A binder for this site on a bacterial BrnT family toxin has two kinds of chemistry to handle: exposed leucines on a helix, and neighbouring loops that mix acidic and basic side chains with open backbone. Covering the greasy part also takes water away from nearby polar groups, which then need new partners.

Target sequence: MKRQSDFEWDSEKDKSNQKKHGVSFALAQLAFLDEHRVILEDLEHSRDEKRYYCLGRIADGIMTVRFTYRQDKIKIIGAGYWRKGKQIYERENKIHG

Starting antibody Fv: VH: QVQLVQSGAEVKKPGASVKVSCKASGYTFTSYGINWMRQAPGQGLEWMGWIDPRDGSTTYADKFQGRVTFTLDTSISTAYMELSRLRSDDTAVYYCARARVGVAGQVILKWGQGTLVTVSS VL: DVVMTQSPLSLPVTLGQPASISCRSSQSLLHSNGLTYLHWYLQKPGQSPQLLIYLAPYEGWGVPDRFSGSGSGTDFTLKISRVEAEDVGVYYCMQSLQYPLTFGQGTKLEIK

A model of the two together, with the target as the first chain:
């Protein structure tokens, strides 16, 4: 029976992200469960393939997740708790709610 | 706003079939799995299975294998559950729900309002 | 199948007091990725279920902070620090680590 995750990632990038930022991509996928998440295009790094940020609440923090779309899947390429992402999330959700 | 709107209540006789629709809006239909659950009057929740809108693949709980079919019409963002050879103990509220499918499992997020199916002789 | 067992099945509480609901699974719900595939739902009278806690202990968005989930492995607890009238309904734990997905029997919370 075929199981299809909504997410994929490079395992070596996941390990590197854990060492650098203390965040696994398994945890980062939870940002996409936040119904009030903010999705932004990363215009600086969108060349032939568009890249995005997902800003989503996980526990007491707002996680910033770098990702791209691959064949109806979300490919996670980086994640962390960053102040700028938190600020944008809070601003966008005050405006909407 | 994410919404899952189900078809109306049905009254059926034993041996008949029922087809419940679940129309999704407020999100990209192919980005989430659709799960089906049921709840007999005064009873708990029971998972029936799920369908992946990306390729139409299905997983059915063993109890329902051979009697239930999940289908989709992606052009109108609608999922369907058909249950055949109905029995009186199939009387229940049937729910669709969208889910995030993680690397190891699912998280069921938003539920439809439910569809009461009554099977009586 | 993973069996989910809730206690108590009926929980009368005094308004403003704490409440606690237990859920036990027949197998560990902790995956090697560090996530625990245990969720809590509230079904208010006449409504469909709504998510409270996902991948315990994470709280769903918009869920009041008086709700919290704890536990790991096979033993889990949902706590309500101060019960309000709107908290009346049936609480279900559910596991989504293995197919079939399975629910606890439900805990009916009532104001006494």
């Amino acid at each position: 029976m075929k199981r299809q995750s909504d997410f994929e990632w490079d395992s070596e990038k996941d390990k590197s992200n854990q060492k650098k930022h203390g965040v696994s991509f398994a945890l980062a996928q939870l940002a996409f469960l936040d119904e009030h998440r903010v999705i932004l295009e990363d215009l600086e790094h969108s060349r032939d393939e568009k890249r995005y940020y997902c800003l989503g609440r996980i526990a007491d923090g707002i996680m910033t997740v770098r990702f791209t779309y691959r064949q109806d899947k979300i490919k996670i390429i980086g994640a962390g708790y960053w102040r700028k992402g938190k600020q944008i999330y809070e601003r966008e959700n005050k405006i909407h709610g | 706003q994410v919404q899952l709107v189900q078809s109306g209540a049905e009254v059926k006789k034993p041996g008949a079939s029922v087809k419940v629709s679940c129309k999704a809006s407020g999100y990209t239909f192919t980005s989430y799995g659709i799960n089906w659950m049921r709840q007999a009057p005064g009873q708990g929740l029971e998972w029936m299975g799920w369908i992946d809108p990306r390729d139409g693949s299905t997983t059915y709980a063993d109890k329902f294998q051979g009697r239930v079919t999940f289908t989709l019409d992606t052009s109108i963002s609608t999922a369907y559950m058909e249950l055949s050879r109905l029995r009186s103990d199939d009387t229940a509220v049937y729910y669709c729900a969208r889910a995030r499918v993680g690397v190891a499992g699912q998280v069921i997020l938003k539920w439809g309002q439910g569809t009461l199916v009554t099977v009586s002789s | 199948d993973v069996v989910m067992t809730q206690s108590p099945l009926s929980l009368p509480v005094t308004l403003g007091q704490p409440a606690s609901i237990s859920c036990r699974s027949s197998q560990s719900l902790l995956h090697s990725n560090g996530l625990t595939y245990l969720h809590w739902y509230l079904q208010k009278p006449g409504q469909s279920p709504q998510l409270l806690i996902y991948l315990a202990p994470y709280e769903g968005w918009g869920v009041p902070d008086r709700f919290s989930g704890s536990g790991s492995g096979t033993d889990f607890t949902l706590k309500i620090s101060r019960v309000e009238a709107e908290d009346v309904g049936v609480y279900y734990c559910m596991q989504s680590l293995q197919y079939p997905l399975t629910f606890g029997q439900g805990t009916k919370l009532e104001i006494k």

Every structure and binding effect here is computed, with nothing measured. Numbering runs sequentially along each chain and follows no antibody scheme. Each design is built on and compared with the current lead, initially the starting Fv.

## Design 1: heavy-chain R100->H

Predicted affinity is lower with heavy-chain R100->H. This CDR-H3 arginine forms a salt bridge with target D6 and lies against target F7 and L33. Histidine keeps the two hydrophobic contacts but loses D6, plausibly because it is shorter and mostly neutral. The pose shifts, and heavy-chain Y32 loses its hydrogen bond to target R37.

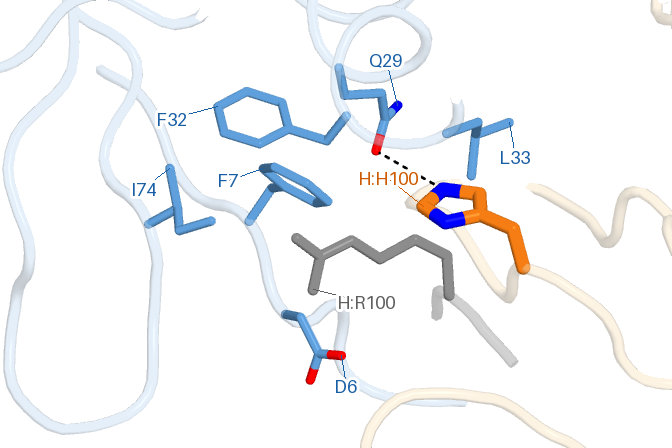
Heavy-chain R100->H, with the old side chain gray, the new one orange, and target residues including D6, F7 and L33 blue. These views use one predicted model apiece and draw its polar contacts as dashes; the discussion ignores those that don't recur across predictions.

## Design 2: light-chain W61->Q

Light-chain W61->Q is inferior by the score. The CDR-L2 tryptophan rests on target D34 and H36, whereas glutamine meets target D60 in a different binding orientation. A flexible polar side chain may be a poor substitute for the ring's nonpolar surface.

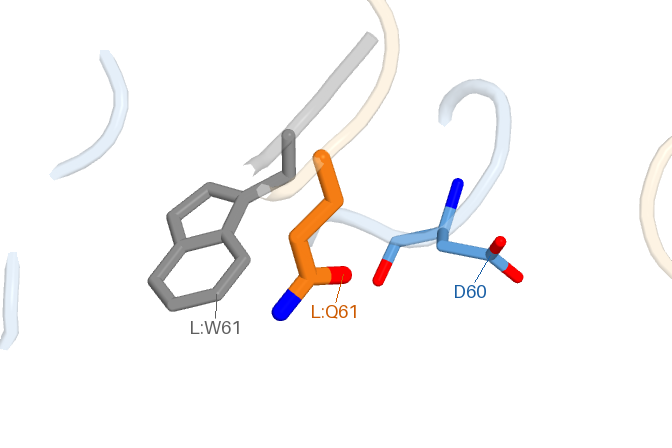
Light-chain W61->Q near target D60, with the old binder overlaid on the new pose.

## Design 3: light-chain Y54->F

The framework mutation light-chain Y54->F lowers predicted affinity. Tyrosine covers target L30 and L33, while phenylalanine ends up against target A59 in a rearranged complex. Only a hydroxyl is removed, and the contacts do not explain why it matters.

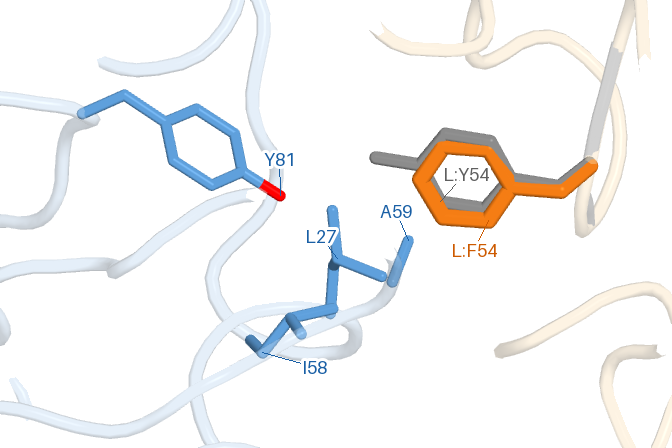
Light-chain Y54->F near target L27, I58 and A59, with the old binder overlaid on the new pose.

## Design 4: heavy-chain T59->I

Heavy-chain T59->I comes out inferior by the score. Both side chains touch target M1 from CDR-H2, but heavy-chain R54 loses its hydrogen bonds to the backbone of target Q4 and S5, and its contact with target D72. The cost appears indirect, perhaps through the positioning of the loop.

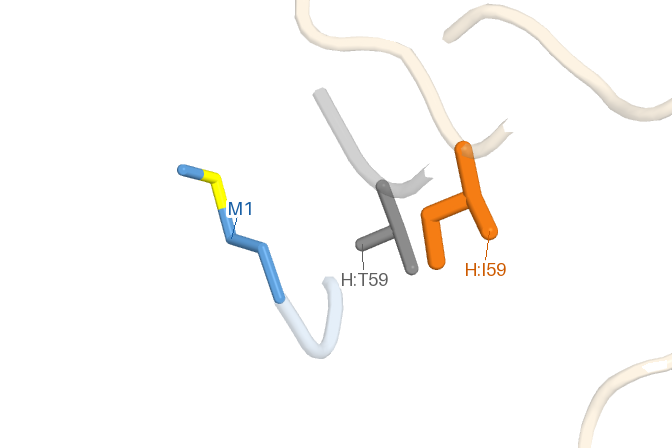
Heavy-chain T59->I beside target M1.

## Design 5: light-chain L35->V

Predicted affinity is far lower with light-chain L35->V. The CDR-L1 leucine reaches A26 and L30 on the target helix. Valine is shorter and branches nearer the backbone, so it may fall short, although the variant cannot be placed reliably enough to tell.

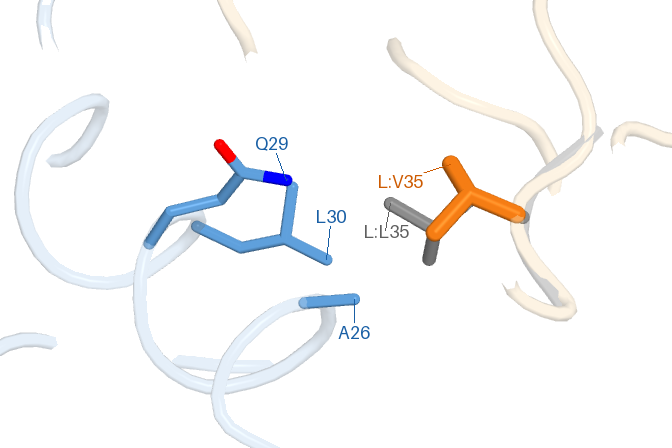
Light-chain L35->V with target A26, Q29 and L30.

## Design 6: heavy-chain D52->N

Heavy-chain D52->N is far superior by the score and becomes the current lead. The CDR-H2 aspartate only grazes target Q4, while asparagine hydrogen-bonds to its backbone. The likely reason is that an amide can donate a hydrogen bond and a carboxylate cannot. Heavy-chain S57 also gains a hydrogen bond to target Q4, and heavy-chain R54 and V103 pick up target K73 and F7, respectively.

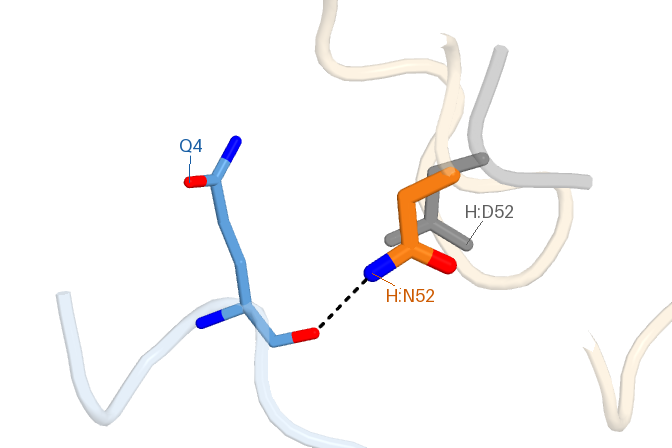
Heavy-chain D52->N beside target Q4.

## Design 7: heavy-chain R54->E

Reversing a CDR-H2 charge with heavy-chain R54->E gives much lower predicted affinity. Arginine bonds to the backbone of target Q4 and S5 and pairs with target D6. Glutamate can do neither job in the same way, which probably explains why the binder docks differently, leaving it near another acid, target E35.

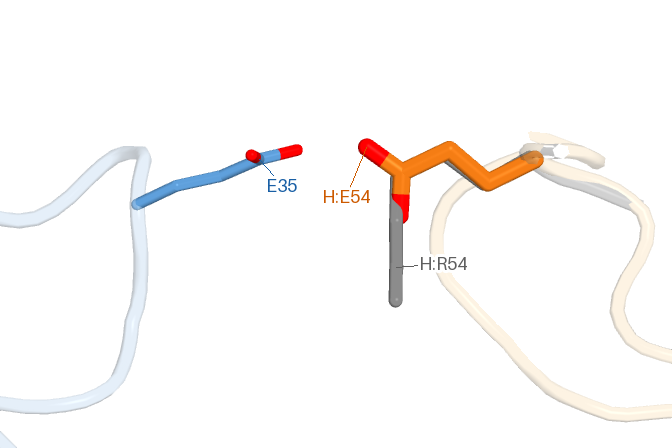
Heavy-chain R54->E near target E35, with the old binder overlaid on the new pose.

## Design 8: heavy-chain R100->K

Heavy-chain R100->K is about level by the score, so arginine stays. Lysine preserves the salt bridge to target D6 and the packing against target F7 and L33, suggesting that either long cation serves. Heavy-chain S57 and L109 lose their respective contacts with target Q4 and L33 at no evident net cost.

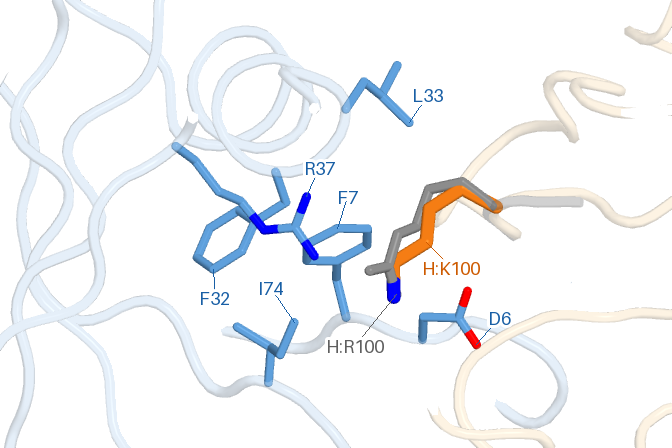
Heavy-chain R100->K with target D6, F7, L33 and R37.

## Design 9: heavy-chain G102->N

With heavy-chain G102->N, predicted affinity is lower. The CDR-H3 glycine makes a backbone hydrogen bond to target S5, and asparagine bonds to target Q29 instead. Meanwhile, heavy-chain N52 and S57 both lose their hydrogen bonds to target Q4, so the new bond seems to cost more than it brings.

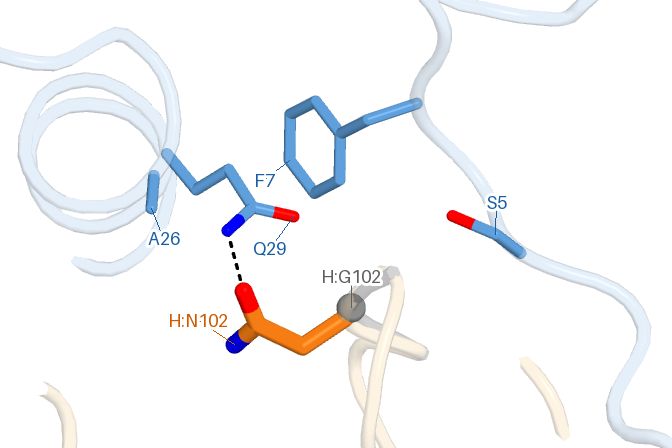
Heavy-chain G102->N with target S5, F7 and Q29.

## Design 10: heavy-chain R100->L

Heavy-chain R100->L is far inferior by the score, and no dependable binding geometry emerges. Leucine could in principle suit target F7 and L33, but it has no charge to replace arginine's pairing with target D6.

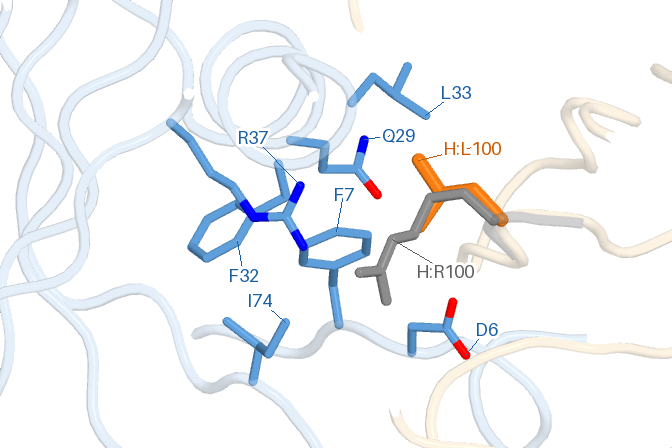
Heavy-chain R100->L overlaid on the earlier pose, with target D6, F7 and L33.

## Design 11: heavy-chain R100->M

Predicted affinity is also much lower for heavy-chain R100->M, whose placement is uncertain. Methionine is long and flexible like lysine, but neutral. Since lysine is tolerated, the positive charge facing target D6 looks like the deciding feature.

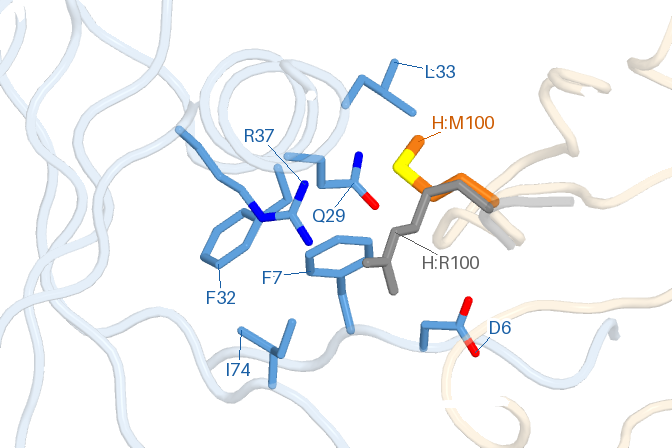
Heavy-chain R100->M with target D6, F7 and L33.

## Design 12: heavy-chain V101->Y

Heavy-chain V101->Y proves far inferior by the score. Valine tucks CDR-H3 against target S5 and D6, with a main-chain hydrogen bond to the D6 backbone. Tyrosine holds no lasting contact, probably because its ring is too bulky for so close an approach. The binder shifts, and CDR-H2 loses contacts with target Q4 and S5.

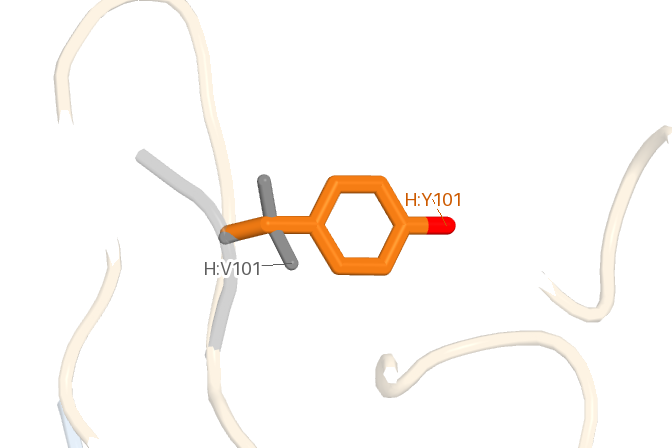
Heavy-chain V101->Y, with the old binder overlaid on the new pose and no target residue near enough to draw.

## Design 13: heavy-chain V107->L

Heavy-chain V107->L sharply lowers predicted affinity. This CDR-H3 valine touches target L33, while leucine meets target A59 in another pose. The space beside L33 may accept only a compact side chain, however conservative the exchange looks.

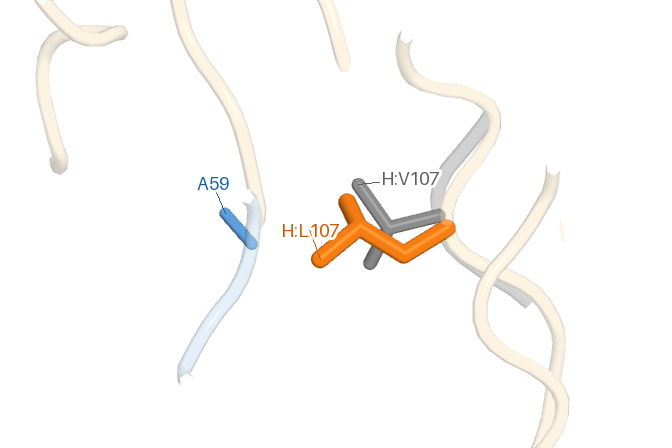
Heavy-chain V107->L near target A59, with the old binder overlaid on the new pose.

## Design 14: heavy-chain G102->L

Predicted affinity is higher with heavy-chain G102->L, which joins heavy-chain D52->N in the current lead. Glycine's backbone bond to target S5 gives way to leucine packing against target F7 and Q29. Given the asparagine result, the benefit seems to come from nonpolar bulk that leaves the bonds to target Q4 intact.

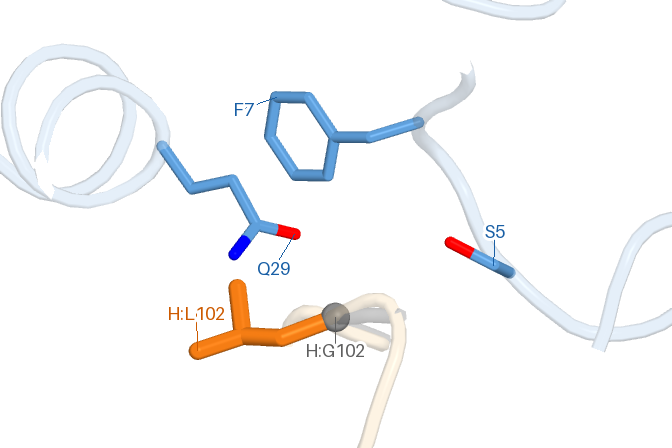
Heavy-chain G102->L with target S5, F7 and Q29.

## Design 15: heavy-chain D55->N

Heavy-chain D55->N leaves predicted affinity essentially unchanged and is not kept. Neither side chain engages the target consistently from this CDR-H2 position. The same exchange helps at heavy-chain 52, presumably because the amide has a partner there.

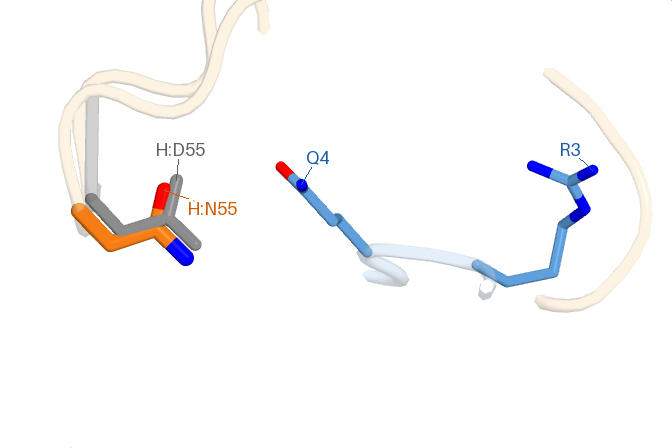
Heavy-chain D55->N with target R3 and Q4.

## Design 16: light-chain W61->I

Light-chain W61->I roughly ties with the current lead by the score, and tryptophan stays. In this background tryptophan touches target L33 and D34, while isoleucine retains only D34. Set beside glutamine, tried on an earlier lead, this hints that nonpolar character matters more than the ring.

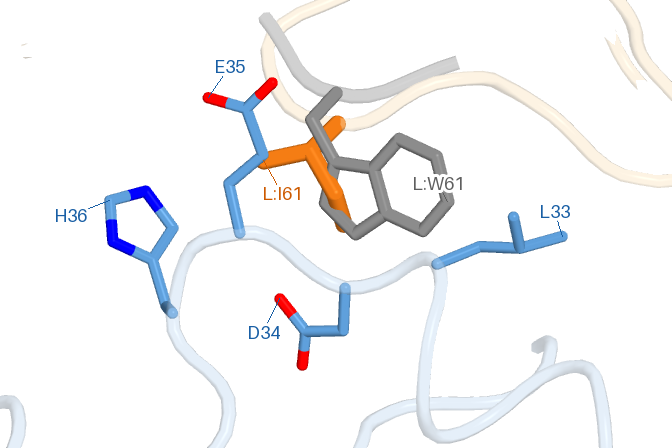
Light-chain W61->I with target L33, D34 and H36.

## Design 17: light-chain N33->D

Light-chain N33->D is superior by the score and is carried into the current lead. Both side chains sit against target A26 from CDR-L1. The mutation adds a negative charge with little change in shape, but no salt bridge appears, and the contacts leave the gain unexplained.

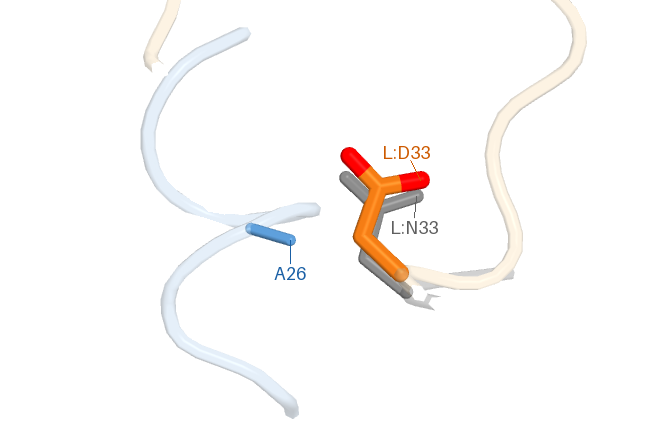
Light-chain N33->D beside target A26.

## The resulting Fv and what the target wants

The best design overall is heavy-chain D52->N + heavy-chain G102->L + light-chain N33->D, with far higher predicted affinity than the start.

Final sequence: VH: QVQLVQSGAEVKKPGASVKVSCKASGYTFTSYGINWMRQAPGQGLEWMGWINPRDGSTTYADKFQGRVTFTLDTSISTAYMELSRLRSDDTAVYYCARARVLVAGQVILKWGQGTLVTVSS VL: DVVMTQSPLSLPVTLGQPASISCRSSQSLLHSDGLTYLHWYLQKPGQSPQLLIYLAPYEGWGVPDRFSGSGSGTDFTLKISRVEAEDVGVYYCMQSLQYPLTFGQGTKLEIK

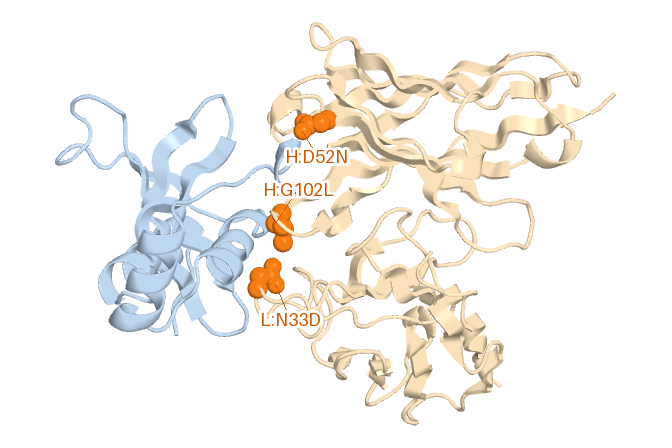
The whole final complex, with the target pale blue, the binder pale orange and side chains that differ from the start as orange spheres.

Along target Q4 to D6, the predictions favor hydrogen-bond donors and positive charge: asparagine at heavy-chain 52, arginine at heavy-chain 54, and arginine or lysine at heavy-chain 100. A compact valine at heavy-chain 101 appears to let the two backbones meet.

Around target F7 and the helix, they favor closely fitted nonpolar side chains: leucine at heavy-chain 102, valine at heavy-chain 107 and leucine at light-chain 35, together with tyrosine at light-chain 54. Light-chain 61 accepts tryptophan or isoleucine. Aspartate is preferred at light-chain 33 and threonine at heavy-chain 59, for less clear reasons.

The predictions argue against removing the positive charges near target D6, adding a polar contact at the expense of the bonds to target Q4, and treating valine and leucine, or tyrosine and phenylalanine, as interchangeable against the helix.